# Designing a minibinder against a bacterial phosphohydrolase

An aspartate on a surface helix of this bacterial phosphohydrolase sits at the heart of the site, ringed by arginines from a 65-residue helical minibinder. All structures and binding changes described here are computed predictions, not measurements.

Target sequence: MNSQRKGDWMQTWSGIRFYPLDPRPEDILIEDIAHALAHICRFGGHVCAFYSVAQHSIMVSDALPDELALDGLLHDATEAYLGDVVRPLKLSLPQYVEAEQKLEAMIAEKFGLKFPMHEAVKDVDNRALFAERRDLFKIHRDWGWSVEPLPRLILPWSPEEAEREFLGAFTALTCDHEWETIDGSFSHAFGTESIVYERCKLCGKERSHEPPTDE

Starting design: MSIEDLKIYLRGEVRRSKRQAARDPKFEPLYRSLKEVYAEIKDIPSDDNLDDLEAIKDRVERYLQ

In silico complex, binder last:
């Protein structure tokens, strides 16, 4: 029943038949994104050591406020399927740009990301770029522009470490919480409110609330 | 380093140490210490003059050793 599909397919890490010109949301899996991004070296490999798109994505995510951290983590997720084409060549490939934009929108819808990309994500991405220039390039040629780099020194990870960290970051940002009660709750004789403190046993997030008045 | 850059740095360290602690409980004290420092500064306006900014940086560096 594939006679209606546009183009041909590629096999993903999980074994999905992915059609780059006809993507479907059910074929986009976080484990495929994490694995692929962890094995793609940024800058076409023209850096001092292997430095993955996955590690870059975590750095951008970690620098953003909570409400944009997932947007940062997944801002380059299309590269897991379409690879990275250097910008001067990409500008002459309108069909590639069209496929990239379609996939970007689909990923944003699937994972609940802001679309188009929030300006704060772009700003942090530029600051990450200049941290990478500072720490990963052998020669620091003048690029004709600059922004303040992110403050953290970059120490490149292996692909295995980058994949593990990427999935860990995704899990922490999307956890289905399972709450357990922790210490600090009690009632007072004159109807003073008591507070229940809870911690998610999966991710460690904490919350508090007043107990039900019945029971 | 500005107060805003310190916030960015600490937010990243809190997130990183949380992931470490999820894999290995020996990192739980590091995570809690960094979370407490971040809680002290996260709501300070970025244009504020924080008198003890260097003391905060020194505390963070000690935790990361």

The aspartate is the target's D62, and the arginines are R15, R16 and R19 on binder helix 1. Earlier in that helix, D5 and E13 pair with the target's R127 and R152, while I8 and Y9 rest against its A63 and P151. Further along, binder R23 pairs with target E165. The starting design serves as the best design so far until a variant improves on it.

## Helix 1 and the surface around target D62

Trial 1 swaps I to Y at position 8 and K to W at position 18, and predicted affinity is much lower. Beforehand, I8 rests against target A63 and K18 only grazes target C203. The variant cannot be placed reliably on the target, so its contacts are unknown. Either aromatic ring may be too bulky, but their effects cannot be separated.

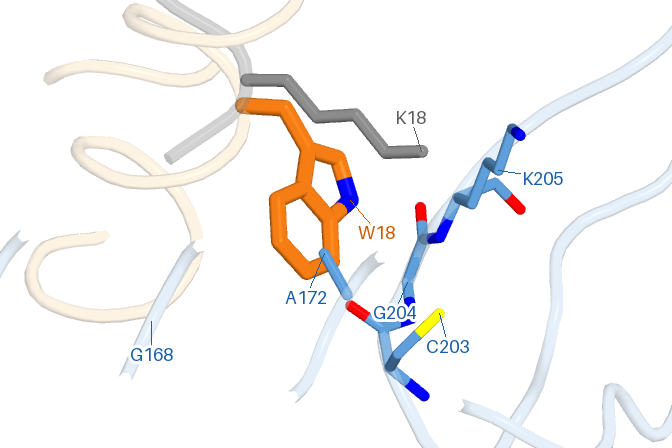
K to W at position 18 near target A172, C203 and K205, with the old side chain gray, the new one orange and target residues blue. Dashes in these pictures mark polar contacts in a single prediction; the discussion ignores those that don't recur across predictions.

Trial 2 combines G to R at position 12, R to K at position 16 and R to Y at position 19, giving far lower predicted affinity. All three original residues face target D62: G12 brushes it, R16 forms a salt bridge with it, and R19 bridges to both it and target E165. No dependable binding arrangement emerges afterward. Crowding at position 12 and lost charge at position 19 are both plausible causes.

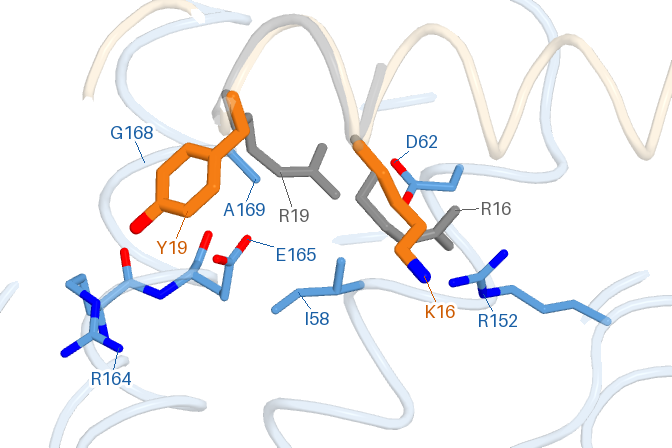
R to Y at position 19 and R to K at position 16, with the variant laid onto the earlier design's pose, near target D62, R152 and E165.

In trial 3, the only swap is G to E at position 12, and predicted affinity falls sharply. Where glycine hardly meets target D62, glutamate presses against it. An acid forced against another acid probably costs both space and charge repulsion, whereas glycine lets the helices lie close.

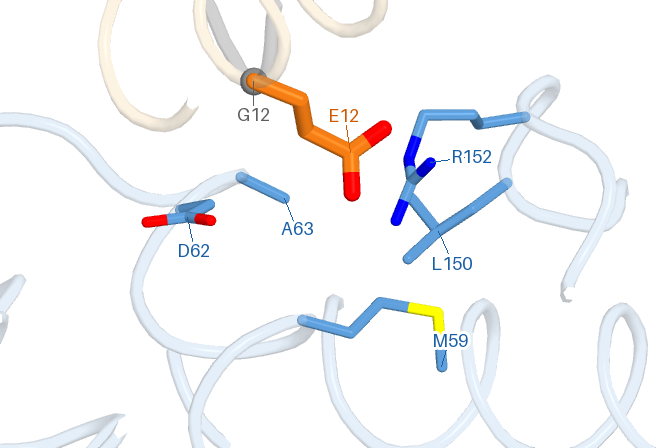
G to E at position 12, beside target D62, A63 and R152.

Trial 4 pairs D to K at position 5 with R to L at position 15. Predicted affinity is much lower. D5 ordinarily forms a salt bridge with target R127. R15 lies along target D62, pairs with D66 and hydrogen-bonds to the target backbone at S61, D62 and L64. The variant's placement is too uncertain to read, but lysine would be expected to repel R127, and a leucine side chain can make none of arginine's polar bonds.

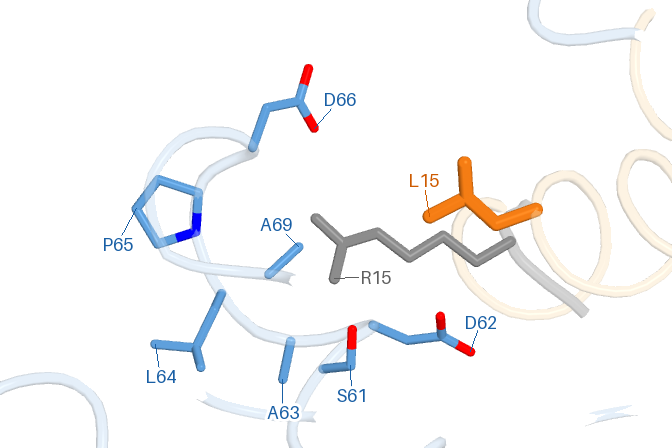
R to L at position 15, among target S61, D62, L64 and D66.

With D to G at position 5 alone, trial 5 has lower predicted affinity. The salt bridge to target R127 disappears, leaving a glancing contact with target P151. Aspartate therefore seems useful despite the target's acidic E148 nearby, though glycine may also loosen the binder's helix.

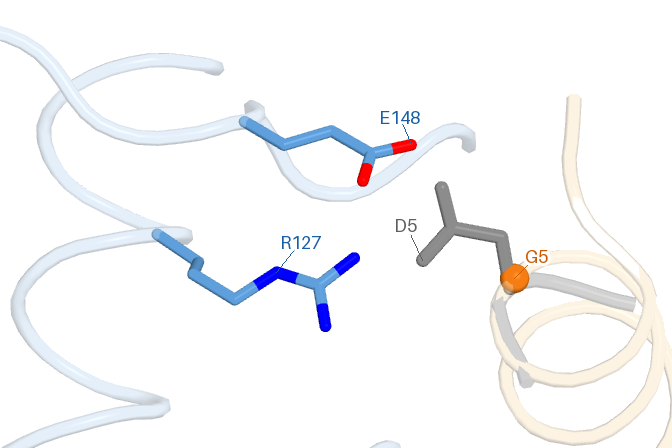
D to G at position 5, near target R127 and E148.

Trial 6 swaps E to R at position 13, R to Q at position 15 and R to K at position 23, and predicted affinity drops steeply. The original residues form salt bridges with target R152, D66 and E165, respectively. The variant has no trustworthy modelled position. Reversing the charge opposite R152 and removing the charge opposite D66 could each contribute.

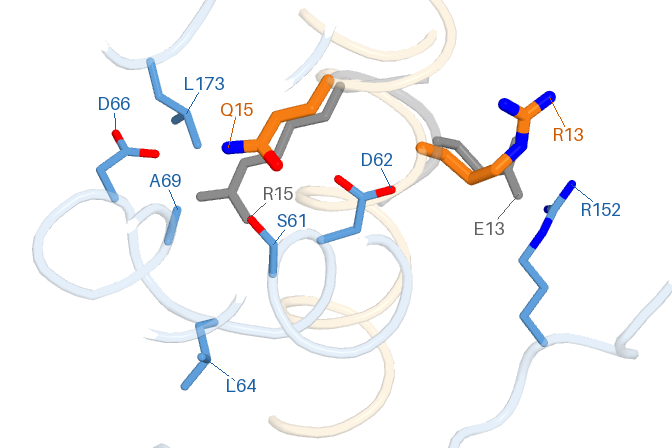
R to Q at position 15 and E to R at position 13, with the variant laid onto the earlier design's pose, near target D62, D66 and R152.

## The target's strands and binder helix 2

Trial 7 swaps K to R at position 18, and predicted affinity is higher. Lysine at this helix 1 position only skims target C203. Arginine hydrogen-bonds to the backbone of target A172 and lies against A172 and K205, despite sharing the latter's charge. Its longer reach and broad hydrogen-bonding head probably make the difference. Elsewhere, binder I8 gains contact with target P151, binder R19 meets target G168, and Y31 on helix 2 bonds to the backbone of target E206. This becomes the best design so far.

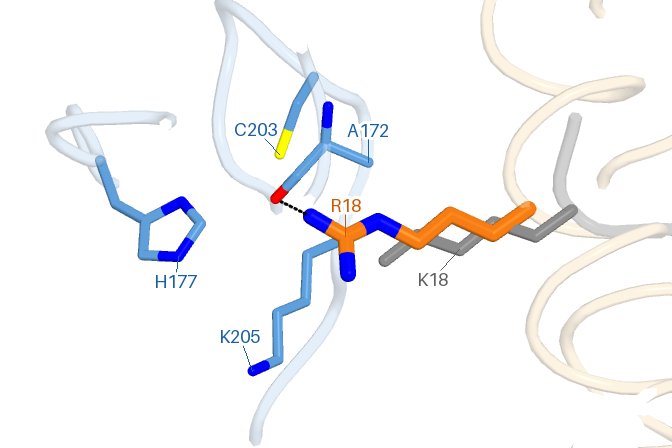
K to R at position 18, with target A172, H177, C203 and K205.

Trial 8 brings R to I at position 18, Y to F at position 31 and R to G at position 32, with lower predicted affinity. Neither I18 nor G32 holds a steady contact, so the bond to target A172 and R32's salt bridge to target E206 are gone. F31 leans on target R199 and G204 instead of bonding to E206. Binder Y38 and K42 pick up target D66, apparently too little to offset the losses.

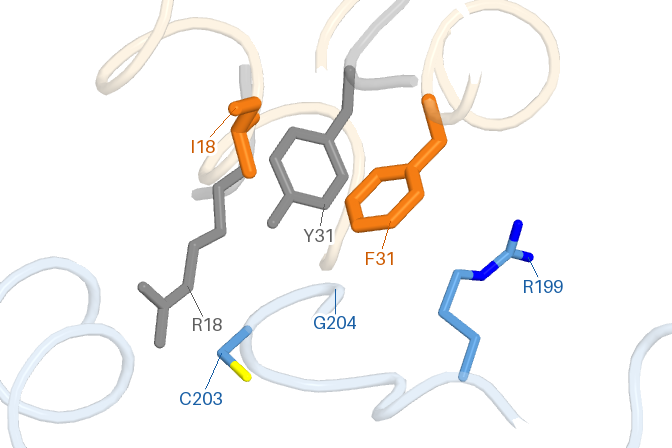
Y to F at position 31 and R to I at position 18, with the old binder laid onto the new pose, near target R199, C203 and G204.

In trial 9, A to I at position 22 and Y to F at position 31 leave predicted affinity about the same. On helix 1, isoleucine settles against target C203 and G204, where alanine scarcely reaches C203. Phenylalanine stays against target E206 but loses tyrosine's hydrogen bond. A gain and a loss may cancel, or both may be unimportant. Neither swap is kept.

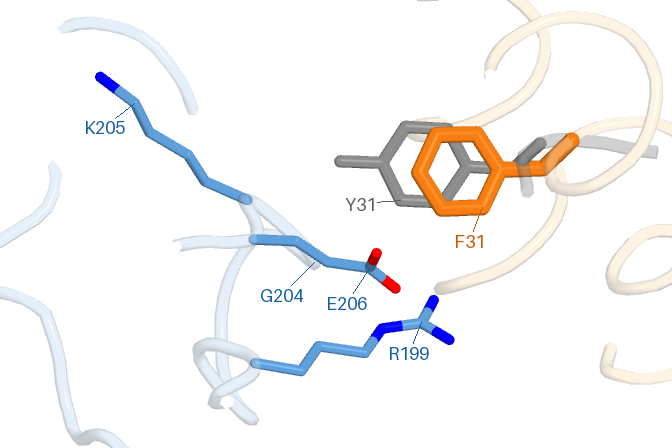
Y to F at position 31, beside target R199, G204 and E206.

## Around the target's arginines

Trial 10 swaps R to Q at position 16 and E to R at position 28, and predicted affinity rises. In the best design so far, R16 sits near the like-charged target R152. Glutamine replaces that encounter with a hydrogen bond, and binder Y9 also comes against R152. On helix 2, position 28 trades a salt bridge with target R199 for close contact between like charges. Relief of repulsion at position 16 is the likelier benefit, though neither swap is isolated. Both are carried forward.

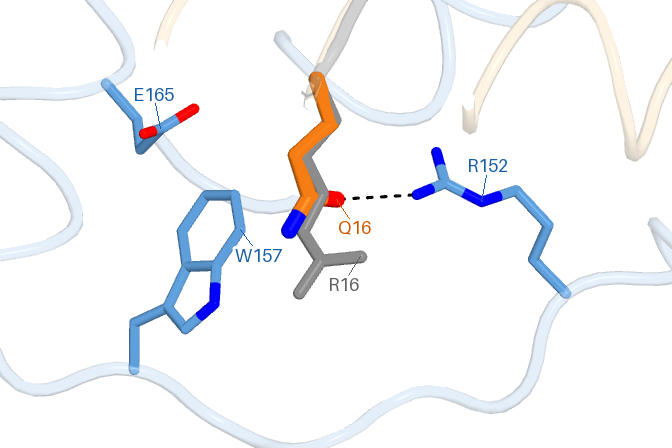
R to Q at position 16, with target R152, W157 and E165.

For trial 11, E to K at position 13 and R to Q at position 23 give lower predicted affinity. Position 13 loses its salt bridge with target R152 and now presents a like charge, while binder Y9 and Q16 lose their hold on that arginine. Q23 still touches target R164 but cannot form a salt bridge with target E165. Either broken charge pair could explain the decline.

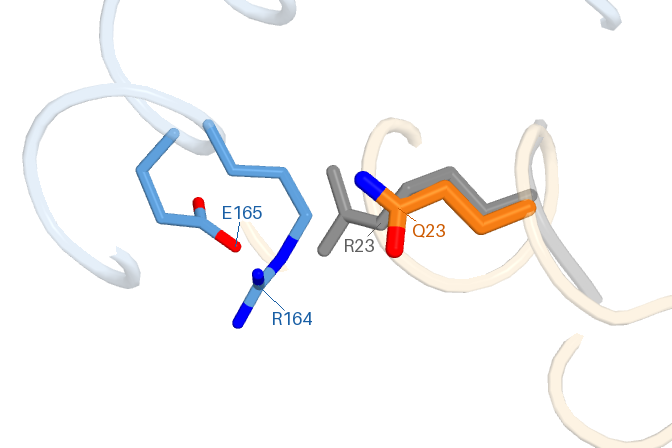
R to Q at position 23, near target R164 and E165.

## The periphery of the interface

Trial 12 swaps Y to Q at position 38, D to V at position 48 and L to K at position 64. Predicted affinity is higher. These binder positions lie in helix 2, a loop and helix 3, respectively, and none steadily contacts the target before or after. The contacts do not explain the gain. All three swaps join the best design so far.

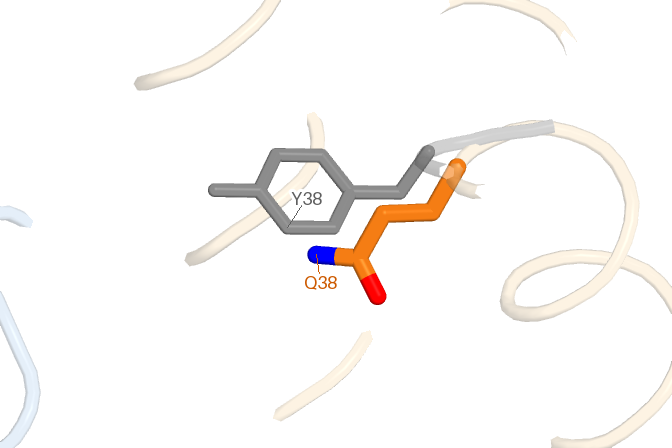
Y to Q at position 38, with no target residue close enough to be drawn.

## Salt bridges along helices 1 and 2

Trial 13 makes the swaps E to D at position 13, R to K at position 23 and R to K at position 32, and predicted affinity comes out lower. The respective salt bridges to target R152, E165 and E206 all survive. However, position 23 no longer lies against target R164, binder D5 and I8 lose contact with target P151, and binder Q16 loses its bond to R152. Binder K64 also comes near R152's like charge. New contacts from binder Y9 and A22 apparently do not compensate, suggesting that side-chain length and shape matter alongside charge.

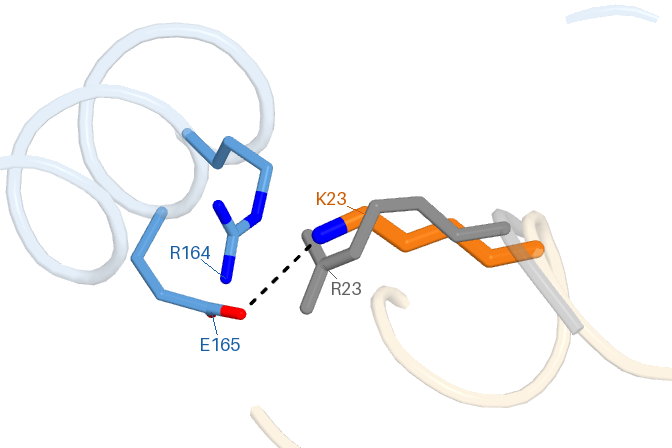
R to K at position 23, near target R164 and E165.

In trial 14, D to Y at position 5 and R to Y at position 19 give much lower predicted affinity. Beforehand, D5 pairs with target R127, and R19 spans target D62 and E165 while lying over G168 and A169. The variant cannot be positioned with confidence. Both trials with tyrosine at position 19 fare very poorly, which suggests that the acidic patch needs a positive partner, although that swap never appears alone.

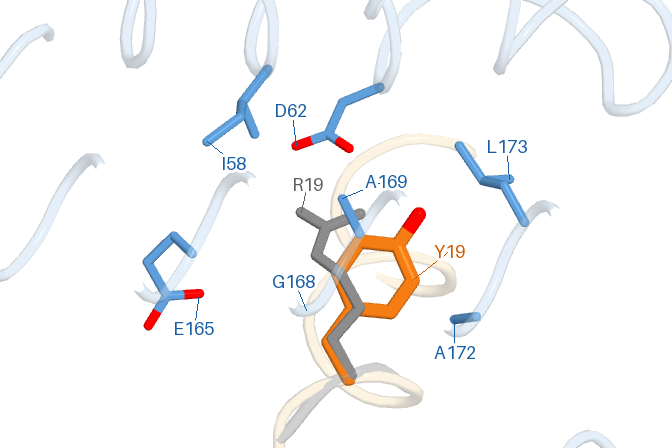
R to Y at position 19, among target D62, E165, G168 and A169.

Trial 15 combines R to N at position 15, R to K at position 23 and R to E at position 32, and predicted affinity is lower. Asparagine hydrogen-bonds to target D62 but gives up arginine's backbone network and its salt bridge to target D66. K23 keeps the pairing with target E165 but no longer rests on R164. E32 pairs with target R199 while facing the like charge of E206. The loss at position 15 is a plausible cause, consistent with the declines in the leucine and glutamine variants, but each includes other swaps.

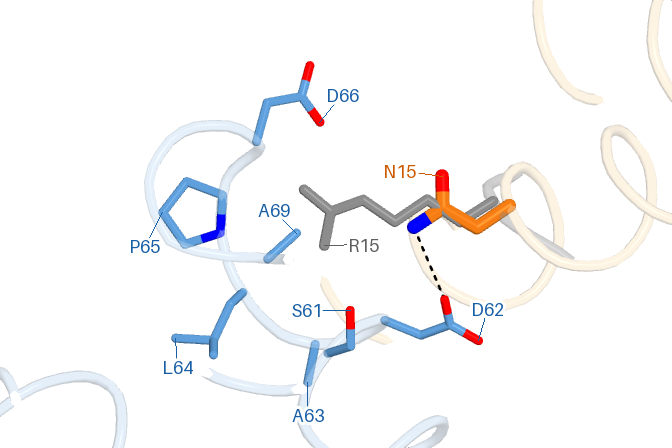
R to N at position 15, among target S61, D62, L64 and D66.

## The whole interface

The best design overall comes from trial 12, with far higher predicted affinity than the start. It carries R to Q at position 16, K to R at position 18, E to R at position 28, Y to Q at position 38, D to V at position 48 and L to K at position 64.

Final design: MSIEDLKIYLRGEVRQSRRQAARDPKFRPLYRSLKEVQAEIKDIPSDVNLDDLEAIKDRVERYKQ

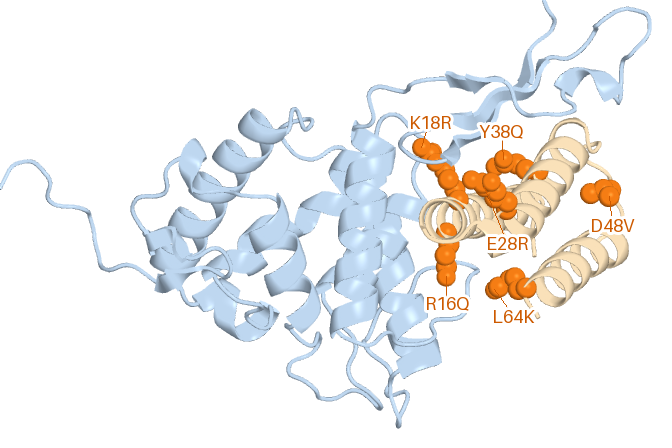
The final complex, with the target pale blue, the binder pale orange and side chains that differ from the start as orange spheres.

The predictions favor a largely polar interface carried by binder helix 1. Arginine suits positions 15 and 19, facing the target's acidic D62, D66 and E165, and position 18, where it reaches the backbone of target A172. Acids at positions 5 and 13 complement target R127 and R152, with a neutral hydrogen-bonding residue at position 16. Binder I8 and Y9 cover target A63 and P151, binder R23 pairs with target E165, and an aromatic residue at position 31 and arginine at position 32 engage target E206.

The predictions disfavor a large or acidic side chain at position 12, uncharged replacements for the arginines at positions 15, 18 and 19, and positive charge at positions 5 or 13. Even shorter residues of the same charge can lower predicted affinity. The evidence is firmest for binder D5, G12 and R18, each tested by a single swap, while the other preferences are inferred from contacts and grouped swaps.